# Refining a minibinder against a peptidase inhibitor I78 family protein

Target, peptidase inhibitor I78 family protein: MAPTQGSQDTPDRYVGLDAESAERQAHDRGWSTVRQLPPGAIITMEYRAGRLNFEVRDGTVTRAWKG

Starting binder: GPNPYYFDFSKLRKILKKLPSLRKALEKLEKEVEKNPNMTDGDVSDLMEKVFDEVLPPGVSKELKDEAMSAFFSYLAYKIMKLRQ

A model of the two together, with the target as the first chain:
Amino acid sequence: MAPTQGSQDTPDRYVGLDAESAERQAHDRGWSTVRQLPPGAIITMEYRAGRLNFEVRDGTVTRAWKG
Amino acid sequence: GPNPYYFDFSKLRKILKKLPSLRKALEKLEKEVEKNPNMTDGDVSDLMEKVFDEVLPPGVSKELKDEAMSAFFSYLAYKIMKLRQ
């Protein structure tokens, strides 16, 4: 049975992927929301359950984390 | 926007009452943030996942864990912002 939400997924699996492809895969694996951020984005003081964050440089995911 | 001069501790207090094992997690996380106030949102999130995995008892619901992660993240982000000022 596929996971019903992304909390069982490992964000690091998306690092190195094309951002558009990574977002599609993340939604397929149960993440409710994907947020793509430029390098050096500031702290937002916000954590959202079910959200996966990508730092994206030149269309490629360079870092991924929950919240 | 973020305000390094104000923080509402109510959510954090509620979580620590519900999950007392996280008090040690909070102490550890505070020390790590103090060592590296340049931590990003991703650094904080990754560290919290690691520490929660170490200290949470089995059977904690996903909803309660998510609530705890949110409360801790907000507090640690506030602490980082305060340390940078």

Nothing here was measured: the structures and all effects on binding are a model's predictions.

## Step 1: I80Q

The substitution I80Q, in helix 4 of the binder, is predicted to be very harmful. Ile80 has no steady target contact in the starting design, yet with a polar glutamine there, the model cannot place the binder with confidence. The starting contacts do not explain this result. The starting design remains the template, the best design so far and the basis for the next step.

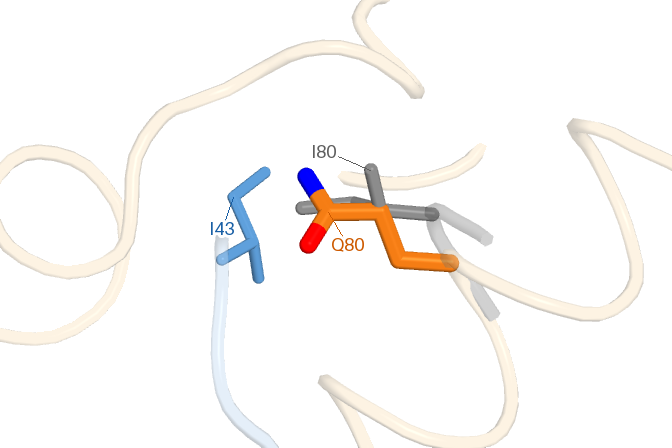
I80Q near target Ile43, with the old side chain in gray, the new one in orange and the target in blue. In every panel, a dashed line is a polar contact in that particular model; some don't hold up in repeat predictions, and the text doesn't count them.

## Step 2: G42K and D46W

Together, these two helix 3 substitutions are predicted to be severely harmful. In the template, Gly42 grazes target Arg63 and Trp65, and Asp46 forms a salt bridge with that arginine. The variant has no reliable binding mode. Adding a positive charge near Arg63 while removing a negative one is a plausible cause, though the two effects cannot be separated. Neither is kept.

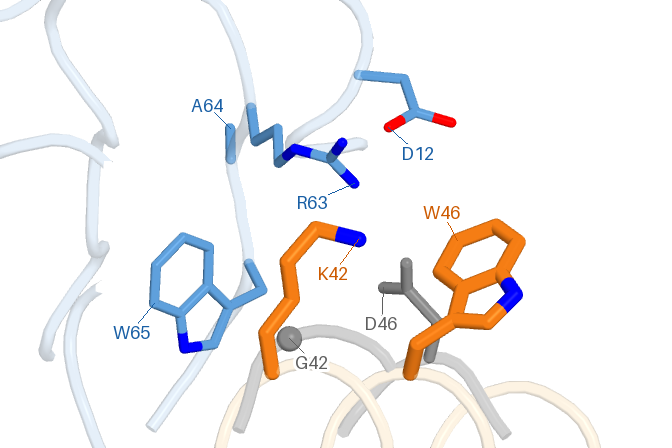
G42K and D46W with target Asp12, Arg63, Ala64 and Trp65.

## Step 3: P2L and G42S

Pairing P2L with G42S is predicted to be harmful. The binder's Pro2, in the opening loop, rests against target Met45, while its Gly42 lies at the edge of target Arg63 and Trp65. The variant's placement is uncertain. Loss of proline's rigidity or crowding by serine could be responsible, and the template stays as it is.

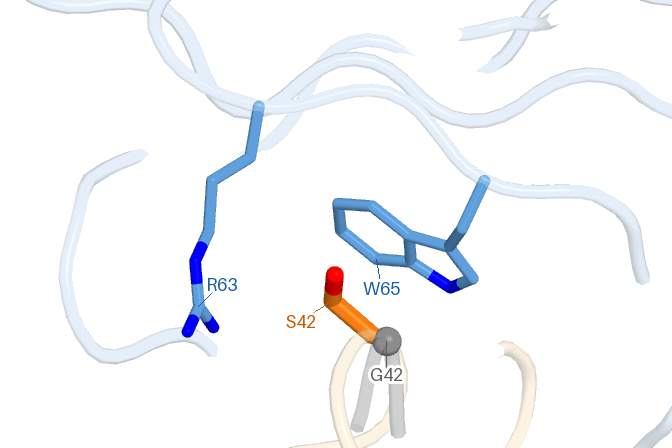
G42S beside target Arg63 and Trp65.

## Step 4: S70E

S70E, in helix 4, is predicted to be helpful. Serine only brushes target Tyr47, whereas glutamate packs against it and hydrogen-bonds to the backbone of target Ala49. The longer side chain probably serves two purposes, offering methylene groups to the tyrosine and a carboxylate to the backbone. Elsewhere, binder Met48 gains packing with Tyr47, and binder Lys62 loses its packing with target Gln5. This variant becomes the template.

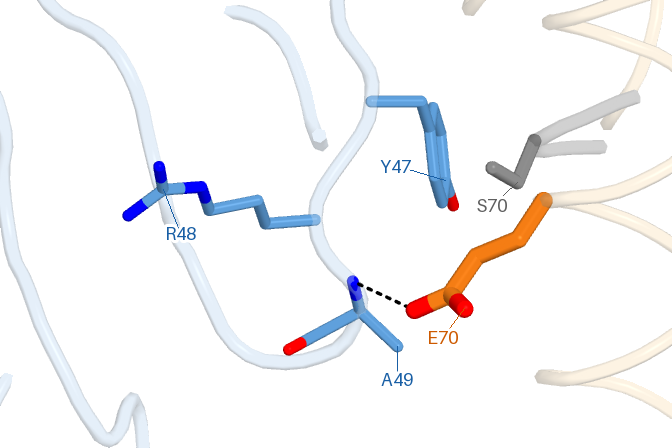
S70E with target Tyr47, Arg48 and Ala49.

## Step 5: M69L and E70D

Changing two neighbors in helix 4, M69L and E70D, is predicted to be very harmful. Leu69 sits against target Tyr47 as methionine did. Asp70, one methylene shorter than glutamate, hardly reaches Tyr47 and loses the bond to target Ala49. Lost reach is a reasonable explanation, but the branched leucine may also contribute. A new hydrogen bond from binder Glu49 to Tyr47 does not rescue the pair, which is dropped.

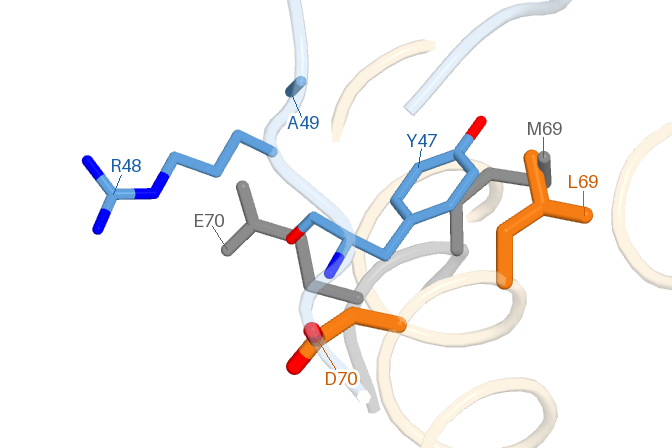
M69L and E70D with target Tyr47, Arg48 and Ala49.

## Step 6: M69K

Made alone, M69K is predicted to be helpful. Lysine preserves the packing against target Tyr47, and binder Glu49 gains a hydrogen bond to the same tyrosine. Like methionine, lysine is long and unbranched, and its charged tip may suit a position near the binder's acidic residues. The Glu49 bond also appears in step 5, so it does not guarantee improvement. Lys69 joins the template.

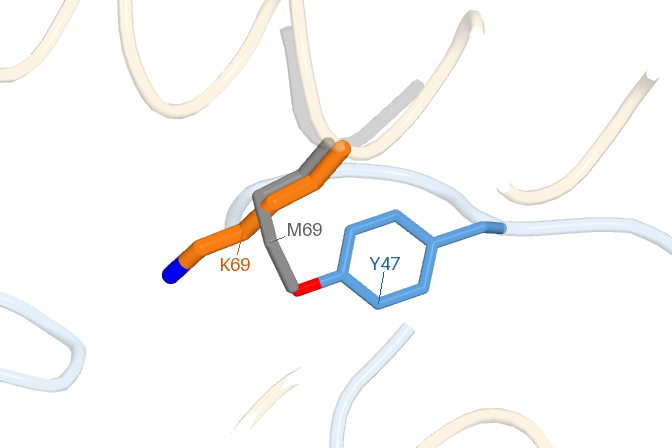
M69K next to target Tyr47.

## Step 7: G1S and P20D

The combination of G1S, at the binder's amino terminus, and P20D, in helix 2, is predicted to be harmful. Neither position holds a lasting contact with the target before or after, so the interface offers no explanation. An effect on the binder's own conformation is possible, since glycine and proline both strongly influence the backbone. The template is unchanged.

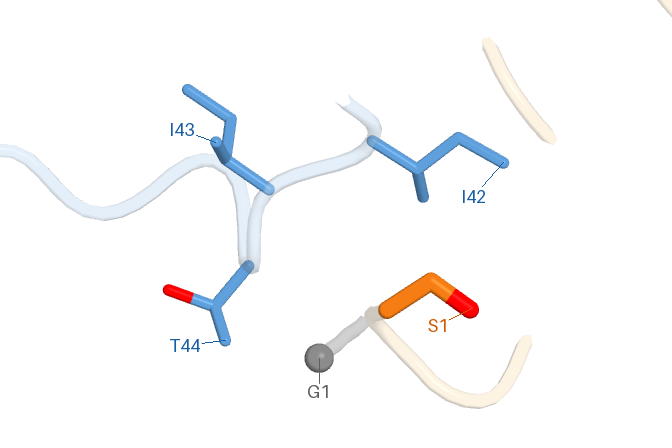
G1S near target Ile42, Ile43 and Thr44, with the old binder overlaid on the new pose.

## Step 8: G42L and D66S

G42L in helix 3 and D66S in helix 4 are jointly predicted to be highly harmful. Leu42 packs against target Arg63 and Trp65, where the template's glycine now makes a backbone hydrogen bond to Arg63. However, binder Asp43 and Asp46 both lose their salt bridges to that arginine, and Ser66 only skims target Ala49, against which Asp66 was packed.

Leucine may be disturbing the arginine's charge pairing, a reminder to check what each new contact costs. Both substitutions are discarded.

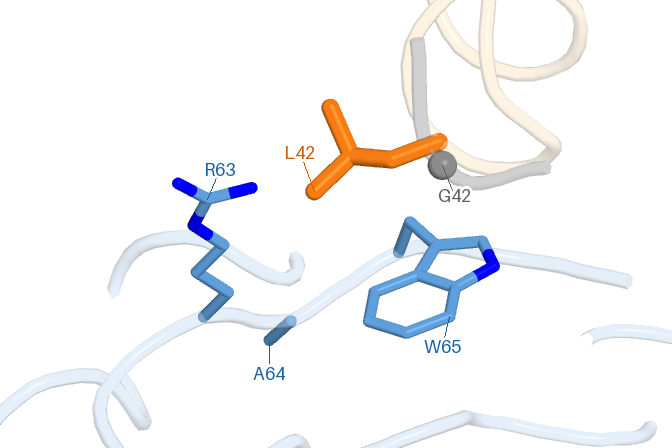
G42L with target Arg63, Ala64 and Trp65.

## Step 9: P2Y and K69M

Introducing P2Y along with K69M is predicted to be harmful. Binder Tyr2 fails to keep proline's contact with target Met45. Met69 still lies against target Tyr47, but the hydrogen bond from binder Glu49 to that tyrosine disappears. Because K69M undoes step 6, it probably accounts for some of the decline, while the share of P2Y is unknown. The template retains Pro2 and Lys69.

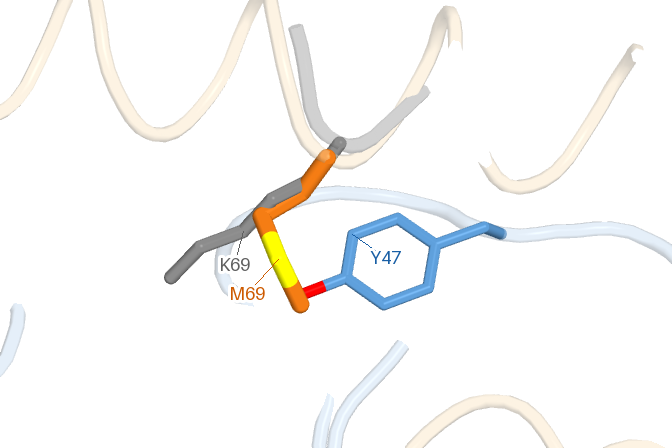
K69M next to target Tyr47.

## Step 10: D46K and A77Y

This pair, D46K in helix 3 and A77Y in helix 4, is predicted to be very harmful. The template's Asp46 pairs with target Arg63, and its Ala77 fits against target Met45. The model finds no convincing arrangement for the variant. Lysine could repel the arginine, and tyrosine could be too large for the alanine's space. Neither goes forward.

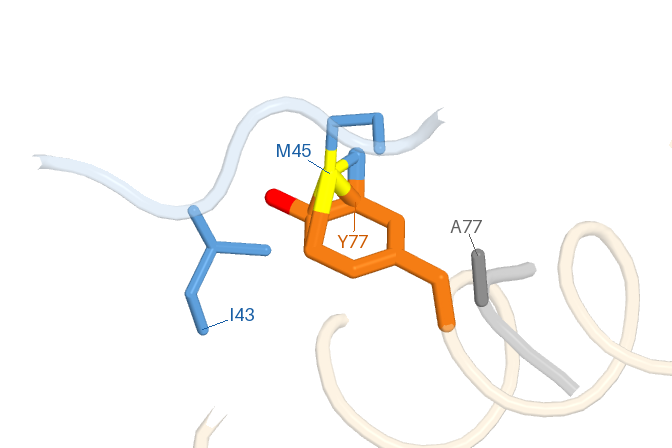
A77Y with target Ile43 and Met45.

## Step 11: E34K and D41E

E34K in helix 2, combined with D41E in helix 3, is predicted to be helpful. Binder position 34 has no steady target contact in either form. Asp41 packs against target Ile43 and hydrogen-bonds to target Thr44. Glu41 engages a different set of target residues, forming a salt bridge with Arg35, packing against Met45 and Trp65, and hydrogen-bonding to Trp65 and the Glu46 backbone. Target Met45 also gains contact with binder Val44 and loses it with binder Ala77.

Glutamate's extra reach is the likelier source of the gain, although no variant isolates it. Both substitutions enter the template.

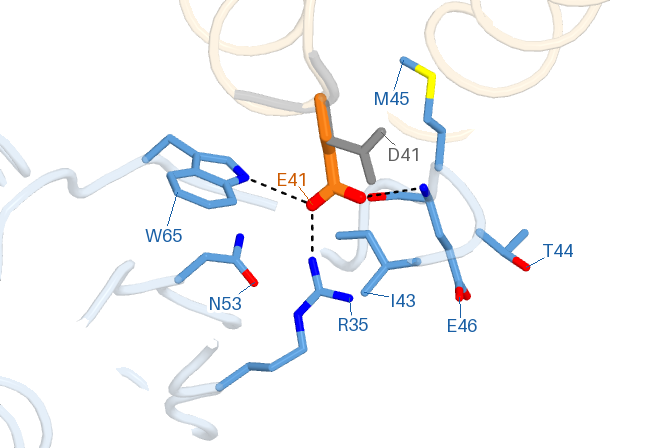
D41E among target residues including Arg35, Thr44, Met45, Glu46 and Trp65.

## Step 12: E41K and E49K

Reversing two charges on helix 3 with E41K and E49K is predicted to be severely harmful. In the template, Glu41 holds the network around target Arg35, while Glu49 hydrogen-bonds to target Tyr47 and lies against target Lys66. The variant cannot be positioned reliably. The new lysines would face positive target residues and could not accept hydrogen bonds, which may explain the result. Both glutamates stay.

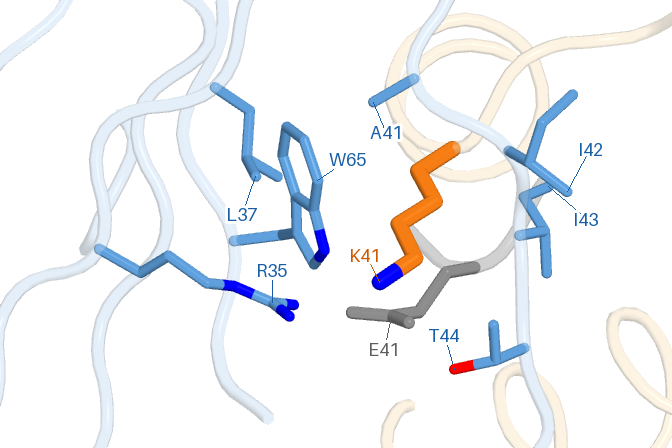
E41K among target residues including Arg35, Ile43, Thr44 and Trp65.

## Step 13: E41W and E49W

At the same positions, E41W and E49W are also predicted to be very harmful. Again, no dependable complex emerges. Tryptophan adds no positive charge, so repulsion alone cannot explain both this step and the previous one. Their shared loss of the carboxylates that engage target Arg35 and Tyr47 may matter, and here bulk could add to the damage. The template stands.

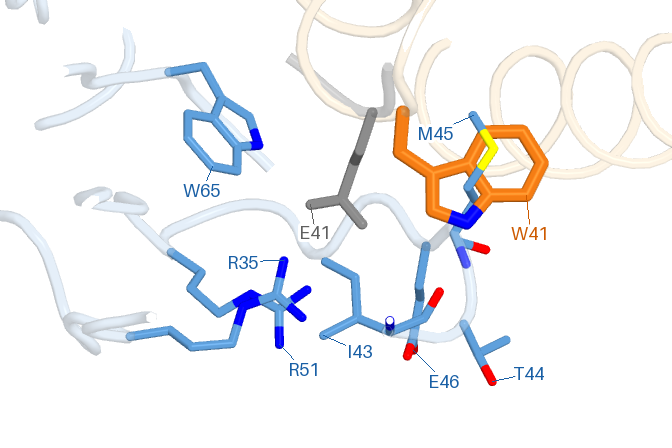
E41W overlaid on the earlier design's pose, with target residues including Arg35, Met45 and Trp65.

## Step 14: G1S and K62Q

When G1S accompanies K62Q, in helix 4, the change is predicted to be helpful. Binder position 1 still makes no steady target contact. Lys62 only grazes target Gln5 and Ser7, whereas Gln62 packs against target Pro3 and hydrogen-bonds to Ser7.

The neutral amide seems to suit this end of the target. G1S also appears in the harmful pair of step 7, which points toward K62Q without proving its role. Both are carried forward.

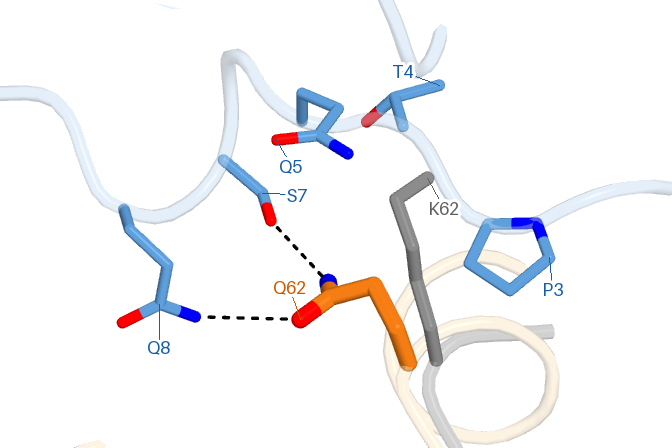
K62Q with target Pro3, Thr4, Gln5, Ser7 and Gln8.

## Step 15: E63D and F73W

Two helix 4 substitutions, E63D and F73W, are together predicted to be highly harmful. Binder position 63 has no stable target partner either way. Phe73 rests on target Met45, Glu46 and Tyr47. Trp73 instead packs against target Ile43, Tyr47 and Trp65 and bonds to the backbones of target Thr44 and Glu46, and the binder shifts.

Fresh contacts appear, such as binder Phe7 with Met45, but binder Glu41 and Val44 both leave Met45, and Glu41 loses its bond to Glu46. The larger ring may force a poorer overall fit. The pair is set aside.

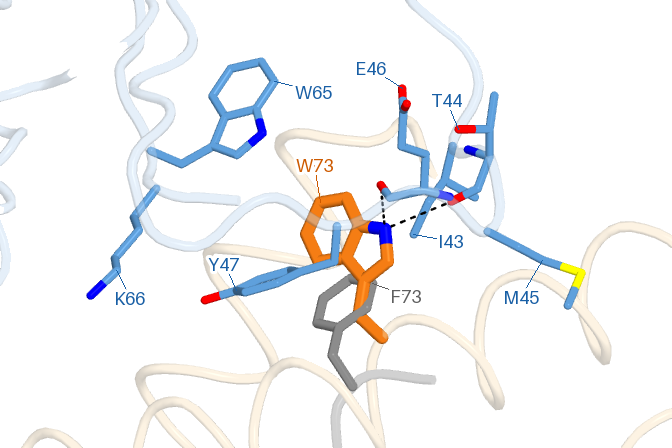
F73W with target Ile43 through Tyr47, Trp65 and Lys66.

## Step 16: M48F

On its own, M48F in helix 3 is predicted to be very harmful. The template's Met48 nestles against target Tyr47, and with phenylalanine the model no longer settles on a trustworthy complex. Both side chains are hydrophobic, so shape is the likely issue: a rigid ring may not fit where a flexible chain does. Met48 is retained.

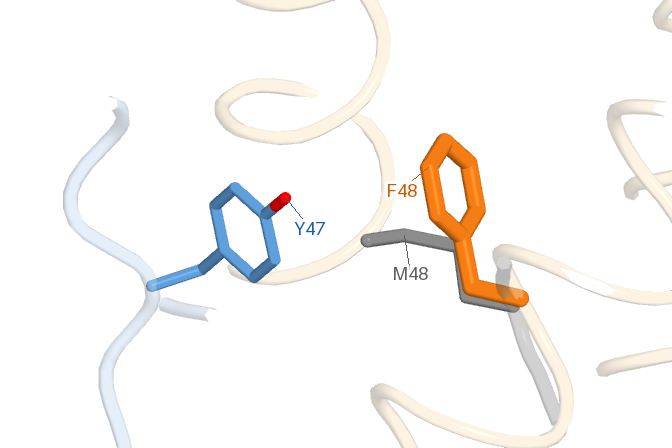
M48F beside target Tyr47, with the variant overlaid on the earlier design's pose.

## Step 17: M39R and K69I

M39R, in the loop before helix 3, together with K69I is predicted to be severely harmful. Binder Met39 lightly touches target Met45, and binder Lys69 lies against target Tyr47. The variant's placement is too uncertain to read new contacts. Arginine may be unwelcome near the nonpolar Met45, or the beta-branched isoleucine may fit the helix poorly. Neither is adopted.

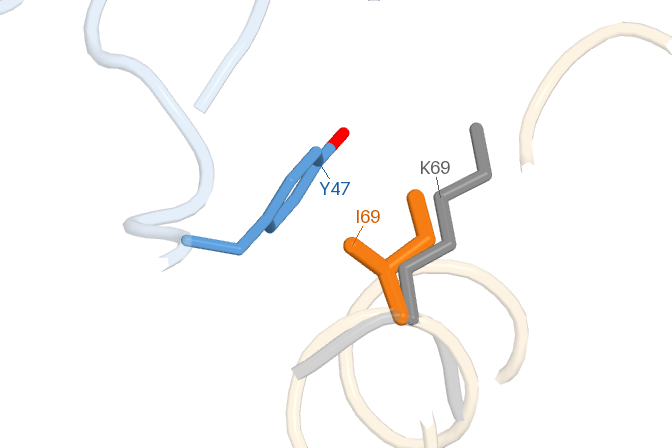
K69I beside target Tyr47, with the variant overlaid on the earlier design's pose.

## The resulting design

The best design is the template from step 14, carrying G1S, E34K, D41E, K62Q, M69K and S70E. It is predicted to be far better than the starting binder, and its interface is modelled with confidence.

Final binder: SPNPYYFDFSKLRKILKKLPSLRKALEKLEKEVKKNPNMTEGDVSDLMEKVFDEVLPPGVSQELKDEAKEAFFSYLAYKIMKLRQ

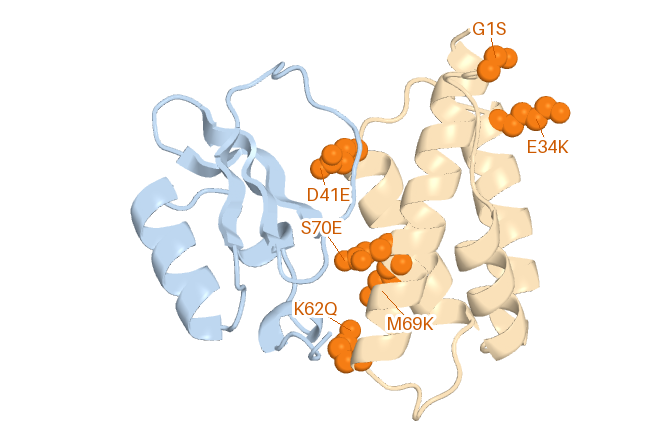
The final complex, with the target in pale blue, the binder in pale orange and side chains that differ from the start as orange spheres.

## What this target wants from a binder

On helix 3, the predictions favor acidic side chains facing the target's basic strand residues. Binder Glu41 reaches target Arg35 and Trp65, binder Asp43 and Asp46 pair with target Arg63, and binder Glu49 contacts target Tyr47 and Lys66. Among these acids, Gly42 bonds to Arg63 through its backbone, and Ser45 bonds to the backbone of Lys66.

Against the target loop bearing Met45 and Tyr47, they favor closely fitted packing. Long, unbranched binder residues Met48, Lys69 and Glu70 meet Tyr47, with Glu70 also reaching the backbone of target Ala49, a residue against which binder Asp66 packs. Binder Phe73 spans Met45 to Tyr47, while the binder's nonpolar Val44 and Ile80 contact Met45 in the final model. Near the target's amino terminus, the favored design has a neutral hydrogen-bonding partner, Gln62.

The predictions argue against a polar glutamine at binder position 80 and a phenylalanine at 48. With less certainty, because the substitutions came in pairs, they also discourage lysine or tryptophan at 41, 46 and 49, replacing Pro2 or Gly42, branching at 69, shortening Glu70 and enlarging Phe73.